# Reshaping a minibinder for a bacterial cytidyltransferase-like protein

A tyrosine sits on a strand of this bacterial cytidyltransferase-like domain-containing protein, offering both a ring to lie against and a hydroxyl for hydrogen bonding. A 92-residue minibinder meets this surface with its third and fourth helices.

Target: MQKRYHVGYIAGVFDLFHKGHLNLLRRAKEQCEYLLVGIVSDEQAIKNKKRSPYVCEQDRKEIVEACRYVDKAFILPYAASGTRDVYKKYHFDVQFSGSDYEHDSYWLEEQAWLRERGADLVFFPYTQSVSSTKLKEKMDDNGKPVLN

Starting binder: MEEKLEKLLSLVEQLEALVSDRESVRLAEKIKSILNEMISSGKVSDRKVSEANFLIIDFNVEVSELGITPEKDELFYQQFEAVKSIYKELNQ

Folding the sequences together gives this model.
Amino acid sequence: MQKRYHVGYIAGVFDLFHKGHLNLLRRAKEQCEYLLVGIVSDEQAIKNKKRSPYVCEQDRKEIVEACRYVDKAFILPYAASGTRDVYKKYHFDVQFSGSDYEHDSYWLEEQAWLRERGADLVFFPYTQSVSSTKLKEKMDDNGKPVLN
Amino acid sequence: MEEKLEKLLSLVEQLEALVSDRESVRLAEKIKSILNEMISSGKVSDRKVSEANFLIIDFNVEVSELGITPEKDELFYQQFEAVKSIYKELNQ
């Protein structure tokens, strides 16, 4: 296999799985031989955005794991959901993240931490044909959008 | 190399002893088969090490989802260090 990395890791909510998610996972799998995906728990998603995902964590995990680009998916434990927690347990060579975070000091610190250990964090452009926000707008209201 | 592979095998066995579900046991058996093949043949390759490592990740995820304890976390870490050491020796 001539992929750049042995084990890749990506985390996300993956609510209302759509082509944007699929493209992200495809790009990640193009870079690694094995793609591990962490699914944000219902509890963590609620804490982060003050509302529950439309699809429960177990269903979100099953849907993502059925994607041909995903080798394994798991629910991120609420208490141990950070990059460093996952790295210590599953030892990925690279974490993939969206480009929205490439100037975020927190994620730059995580990137540095990984690099000190021979791993990396790589930022991808997010490509979108249907977004969770747009799909939620279509499903949720009697004429009013729901934003997340 | 053989010593590193035997250490990794021992760690998989220690984790296997903590579980009884069919999927975890099945994964452990696959991992041990690959490791024993490399130990007995003396033929160690990036491909075989990677095959074992990917199964170890599958196994550790299954074990972790059954309930996490500090003992399991330490064993997961030691497995990673063993795998990393094996890759390092292959690449020297």
């Amino acid at each position: 296999m001539q992929k750049r990395y042995h084990v890749g890791y990506i985390a996300g909510v993956f609510d209302l799985f759509h082509k944007g998610h699929l493209n992200l996972l495809r790009r990640a799998k193009e870079q690694c031989e094995y793609l591990l995906v962490g699914i944000v728990s219902d509890e963590q998603a609620i804490k982060n955005k003050k509302r529950s995902p439309y699809v429960c964590e177990q269903d979100r995990k099953e849907i993502v794991e059925a994607c041909r680009y995903v080798d394994k998916a798991f629910i991120l434990p609420y208490a141990a959901s950070g990059t460093r927690d996952v790295y210590k347990k599953y030892h990925f060579d690279v974490q993939f993240s969206g480009s929205d975070y490439e100037h975020d000091s927190y994620w730059l610190e995580e990137q540095a931490w990984l690099r000190e250990r021979g791993a990396d964090l790589v930022f991808f452009p997010y490509t979108q044909s249907v977004s969770s926000t747009k799909l939620k707008e279509k499903m949720d209201d009697n004429g009013k959008p729901v934003l997340n | 190399m053989e010593e590193k592979l035997e250490k990794l095998l021992s760690l998989v066995e220690q984790l296997e002893a903590l579980v009884s579900d069919r999927e975890s046991v099945r994964l452990a058996e696959k991992i041990k088969s690959i490791l024993n093949e490399m130990i007995s043949s003396g033929k160690v390759s990036d491909r075989k090490v990677s095959e074992a490592n990917f199964l170890i990740i599958d196994f550790n995820v299954e074990v972790s989802e059954l309930g996490i304890t500090p003992e399991k976390d330490e064993l997961f870490y030691q497995q990673f260090e063993a795998v990393k050491s094996i890759y390092k020796e292959l690449n020297q």

That tyrosine is the target's Y34. All structures and effects here come from computation, and none has been confirmed by experiment. Each mutant carries substitutions in the binder and is compared with the running best, initially the starting design.

## I57→R/F80→H

I57, on helix 3, rests against target V7, Y34 and L36, while F80, on helix 4, meets target Y87 and H91. What happens when both become polar?

Predicted affinity decreases sharply, and no reliable bound arrangement emerges. Arginine probably suits this hydrophobic patch poorly, though the histidine may contribute.

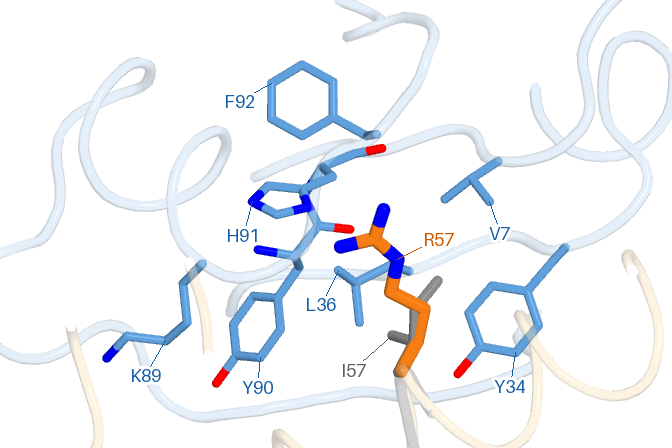
I57→R laid onto the earlier pose near target V7, Y34 and L36, with the old side chain gray, the new one orange and target residues blue. Throughout, dashed lines are the polar contacts of just the one model drawn; a bond that most other predictions lack is treated as absent in the text.

## N53→R/F54→Y

On helix 3, N53 only grazes target V7, and F54 lies against target H6, V7, E33 and Y34. What do a positive charge and a hydroxyl bring?

Predicted affinity increases, making this mutant the running best. R53 lies along target V7, hydrogen-bonds to the H91 backbone and forms a salt bridge with D93. Y54 adds hydrogen bonds to target H6 and E33, and binder Y77 and E81 now engage target H91. Either substitution could explain the gain.

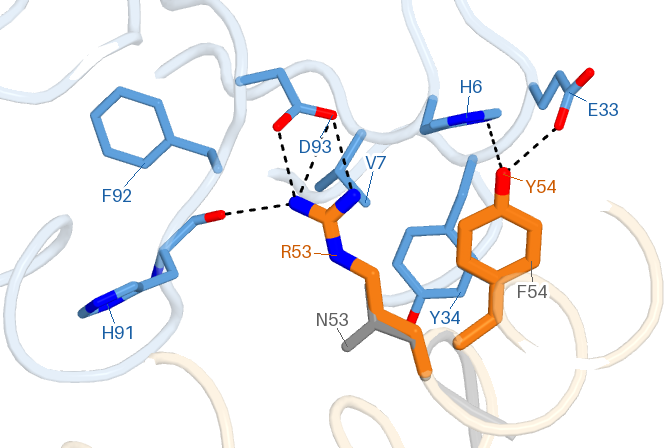
N53→R/F54→Y beside target H6, V7, E33, H91 and D93.

## E65→F/F80→Y

E65, on helix 3, forms a salt bridge with target K61, and F80 now touches target K89, Y90 and H91. How do new rings fare here?

Predicted affinity is about the same, so neither is kept. F65 finds no lasting partner and Y80 retains only target H91. New polar contacts elsewhere, including binder D73 with target K89, may offset the losses.

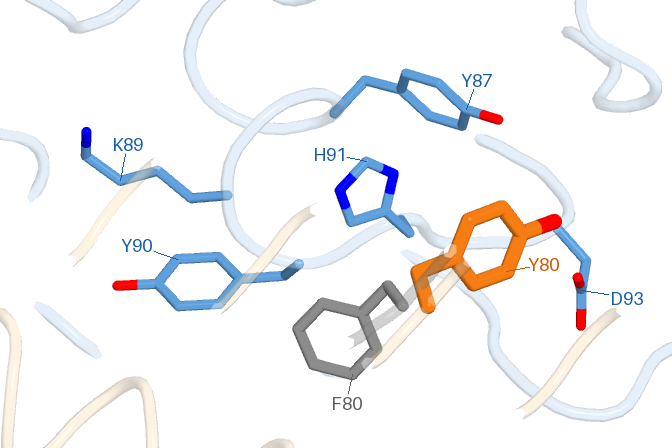
F80→Y near target K89, Y90 and H91.

## D73→Y/Y87→E

On helix 4, D73 brushes target K89, and the binder's Y87 leans on target H6. What if ring and acid trade places?

Predicted binding hardly moves, and the running best stands. Y73 lies against target K88 and K89, while E87 makes no stable contact. One ring's gain may balance the other's loss.

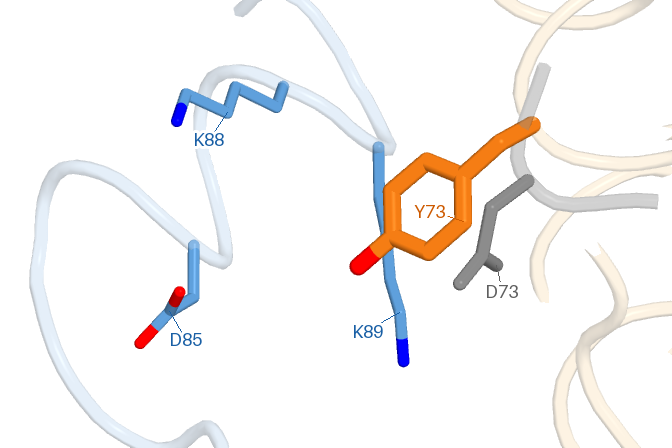
D73→Y beside target K88 and K89.

## S64→Y/F76→D

Target K89 hydrogen-bonds with S64 on helix 3 and touches F76 on helix 4. How does it respond to a tyrosine and an aspartate?

This mutant is predicted to weaken binding greatly and is dropped. Y64 contacts the lysine without the hydrogen bond, and D76 scarcely reaches it. An opposite charge apparently offers little at that distance.

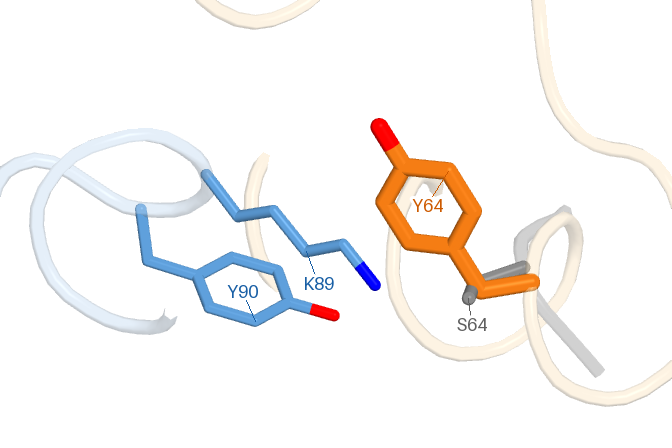
S64→Y beside target K89 and Y90.

## R53→Y/V61→L

R53 engages target V7, H91 and D93, while V61, on helix 3, nestles against target K72, F74 and Y90. What do tyrosine and leucine make of these places?

Predicted affinity is far lower, so both are discarded. Y53 keeps target V7 and H91 but cannot form the salt bridge to D93. L61 keeps valine's partners, yet binder E62 and E65 lose their salt bridges to target K72 and K61, perhaps because leucine's bulk displaces the helix.

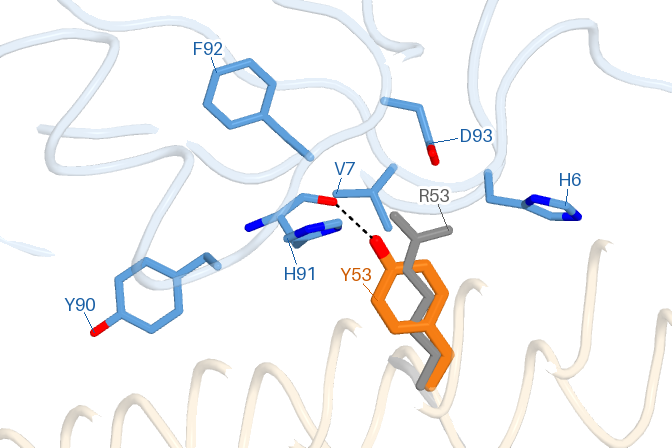
R53→Y near target V7, H91 and D93.

## R53→N/N60→L

R53 bridges to target D93, whereas N60, on helix 3, hardly meets target Y90. What follows from restoring asparagine at 53 and placing leucine at 60?

Predicted affinity falls steeply, and the running best stays. L60 does rest on target Y90, but N53 merely skims V7, and binder Y77 and E81 let go of target H91. Arginine probably helps secure that loop, although leucine could also be costly.

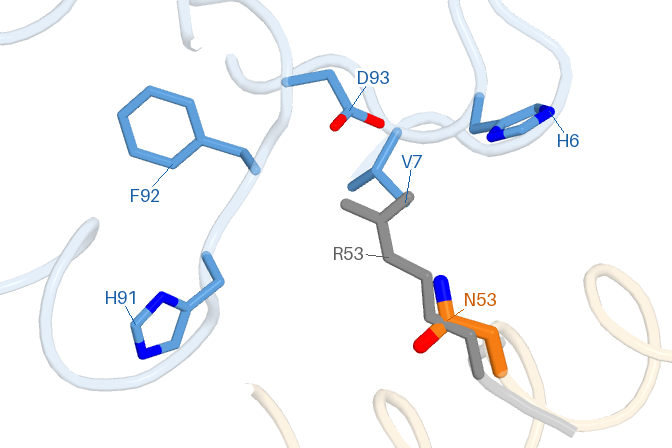
R53→N near target V7, H91 and D93.

## D46→E/Y54→F

D46, on helix 3, hydrogen-bonds to target H6, and Y54 bonds to both H6 and E33. What does a longer acid do alongside a ring without its hydroxyl?

Predicted affinity is essentially unchanged, and neither is adopted. E46 keeps its bond and lies closer against target H6, while F54 preserves the ring contacts. The hydroxyl looks dispensable, unless glutamate compensates.

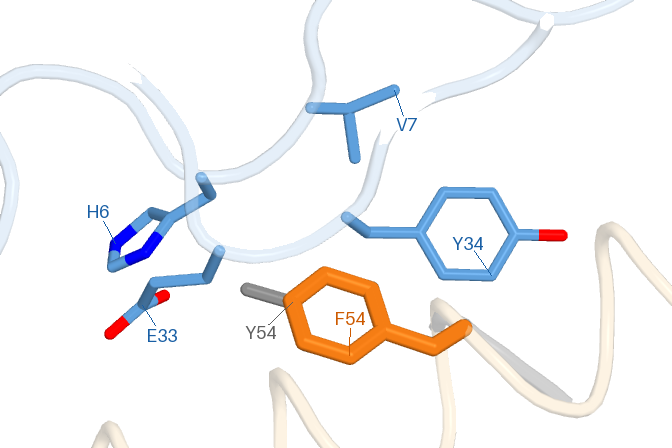
Y54→F beside target H6, V7, E33 and Y34.

## I57→A/Y77→F

I57 covers target V7, Y34 and L36, and Y77, on helix 4, touches target H91. What comes of trimming both?

The pair is predicted to diminish binding severely, leaves no trustworthy model of the complex, and is set aside. Alanine probably leaves the hydrophobic patch unfilled, though the change at 77 cannot be excluded.

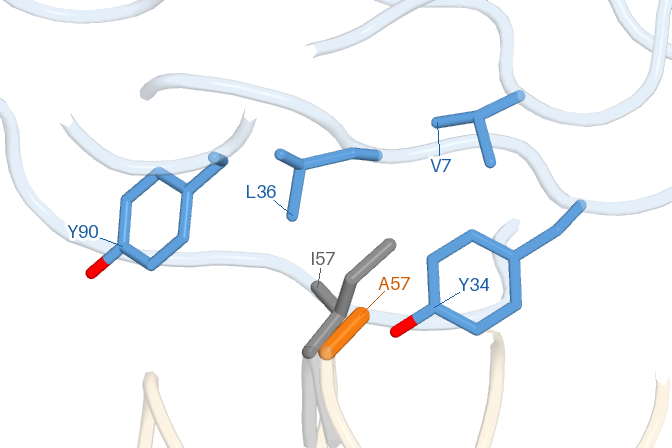
I57→A laid onto the earlier pose near target V7, Y34 and L36.

## I57→V/S64→Y

With I57 on the same patch and S64 bonded to target K89, what do valine and tyrosine offer?

Predicted affinity decreases, so the running best holds. V57 reaches target Y34 and L36 but loses V7. Y64 touches target P77 and K89, again without a hydrogen bond. Both losses are plausible causes.

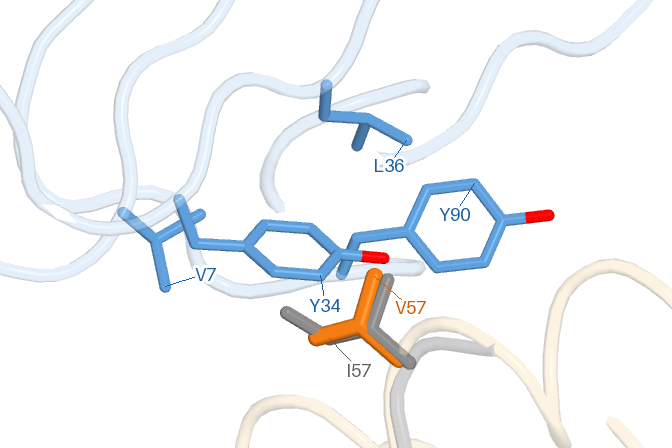
I57→V beside target V7, Y34 and L36.

## F76→W/Y87→S

F76 touches target K89, and binder Y87 touches target H6. What if one grows and the other shrinks?

The mutant is predicted to weaken binding and is not retained. W76 finds no additional partner, S87 has no steady contact, and binder D46 loses its bond to target H6. Looser contact with that histidine may explain the decline.

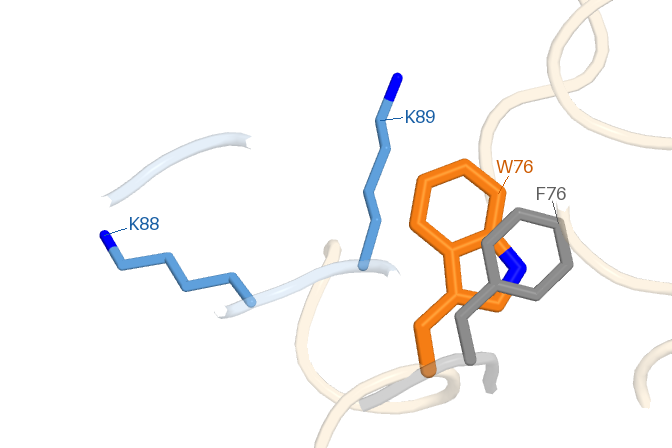
F76→W near target K88 and K89.

## Y54→R/D73→T

Y54 spans target H6, V7, E33 and Y34, while D73 sits at the fringe of target K89. How do arginine and threonine compare?

Predicted affinity is lower, and both are left behind. R54 keeps target H6 and Y34 but loses V7 and, despite its opposite charge, E33. T73 has no settled partner. A flexible chain probably covers this surface less well than a ring.

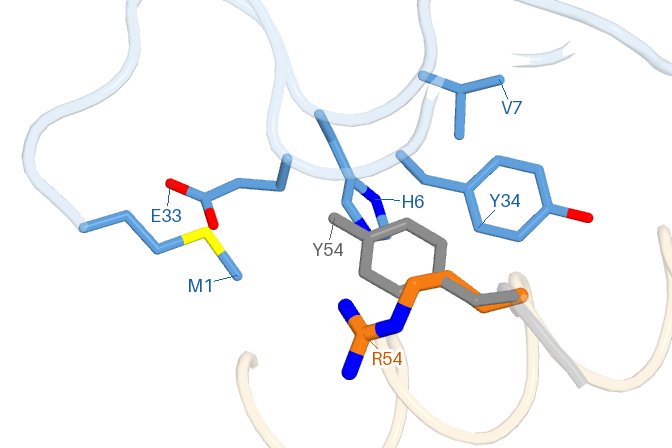
Y54→R beside target H6, V7, E33 and Y34.

## Y54→F/N60→A

Y54 hydrogen-bonds to target H6 and E33, and N60 grazes target Y90. What happens when both shed their polar groups?

The pair is predicted to boost binding and becomes the running best. F54 keeps the ring contacts, A60 settles against target Y90, and binder D73 gains a salt bridge to target K89 as F76 leaves it. Since Y54→F changed little alongside D46→E, alanine is the likelier contributor, perhaps allowing a closer fit.

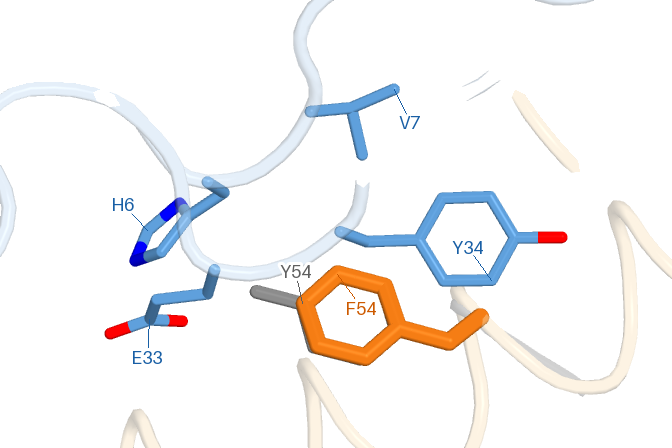
Y54→F against target H6, V7, E33 and Y34.

## F54→Y/V61→Q

F54 covers target H6, V7, E33 and Y34, and V61 meets target K72, F74 and Y90. How does added polarity play out?

Predicted affinity drops dramatically, so neither carries forward. Y54 makes no hydrogen bonds this time and loses target E33, while Q61 keeps valine's neighbors. Because tyrosine was tolerated earlier, suspicion falls on placing a larger, polar amide between target rings.

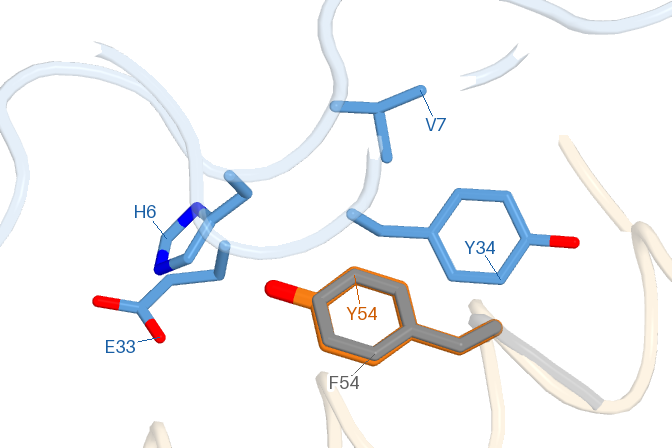
F54→Y near target H6, V7, E33 and Y34.

## Y77→L/K84→L

On helix 4, Y77 rests on target H91, and K84 skims target Y87, H91 and R117. What would leucines do here?

Predicted affinity stays about level, as the running best stays in place. L77 largely withdraws and binder E81 loses its bond to target H91, but L84 moves against that histidine, possibly compensating.

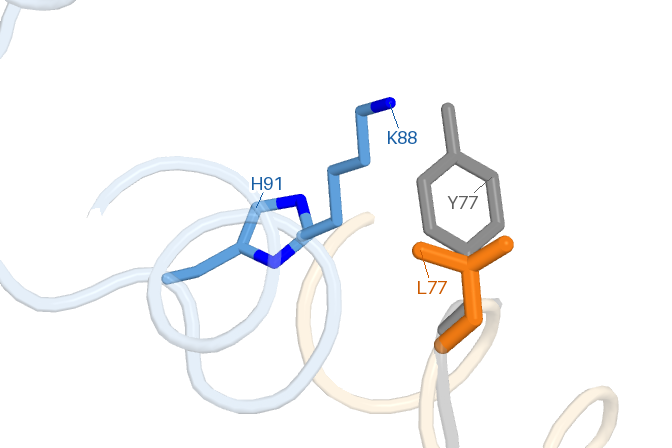
Y77→L near target K88 and H91.

## D46→Y/E65→D

D46 hydrogen-bonds to target H6, and E65 pairs with target K61. What results from a ring at one position and a shorter acid at the other?

Predicted affinity decreases, and the mutant is passed over. Y46 touches target H6 without bonding, though binder Y87 gains a hydrogen bond there, and D65 keeps the salt bridge. These contacts do not clearly explain the decline.

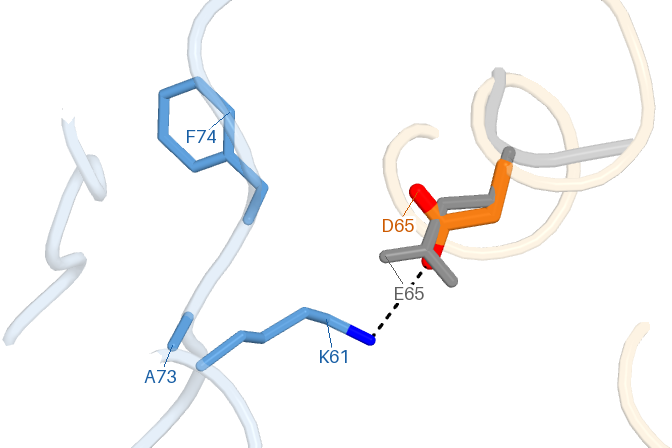
E65→D beside target K61, A73 and F74.

## The resulting design and its target

The best design overall carries N53→R/N60→A, with position 54 back to phenylalanine. Its interface is confidently modelled, and its predicted affinity is far higher than the starting binder's.

Final binder: MEEKLEKLLSLVEQLEALVSDRESVRLAEKIKSILNEMISSGKVSDRKVSEARFLIIDFAVEVSELGITPEKDELFYQQFEAVKSIYKELNQ

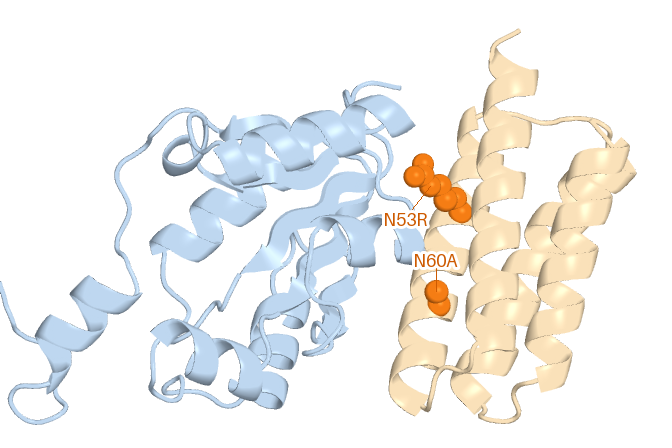
The final complex, with the target pale blue, the binder pale orange and side chains that differ from the start as orange spheres.

The predictions favor a hydrophobic center on helix 3: an aromatic ring at 54 over target H6, V7 and Y34, isoleucine at 57 on target V7, Y34 and L36, a small alanine at 60 against target Y90, and compact valine at 61 beside target F74.

Around it, they favor arginine at 53 for target H91 and D93, and serine at 64 for target K89. Binder acids at 46, 58, 65 and 73 meet target H6, Y34, K61 and K89, respectively, while helix 4 appears more tolerant in how it covers target H91.

Because substitutions came in pairs, individual effects remain inferences. Still, the predictions argue against shrinking or charging 57, enlarging 61 or 64, putting arginine at 54, or giving up the arginine at 53.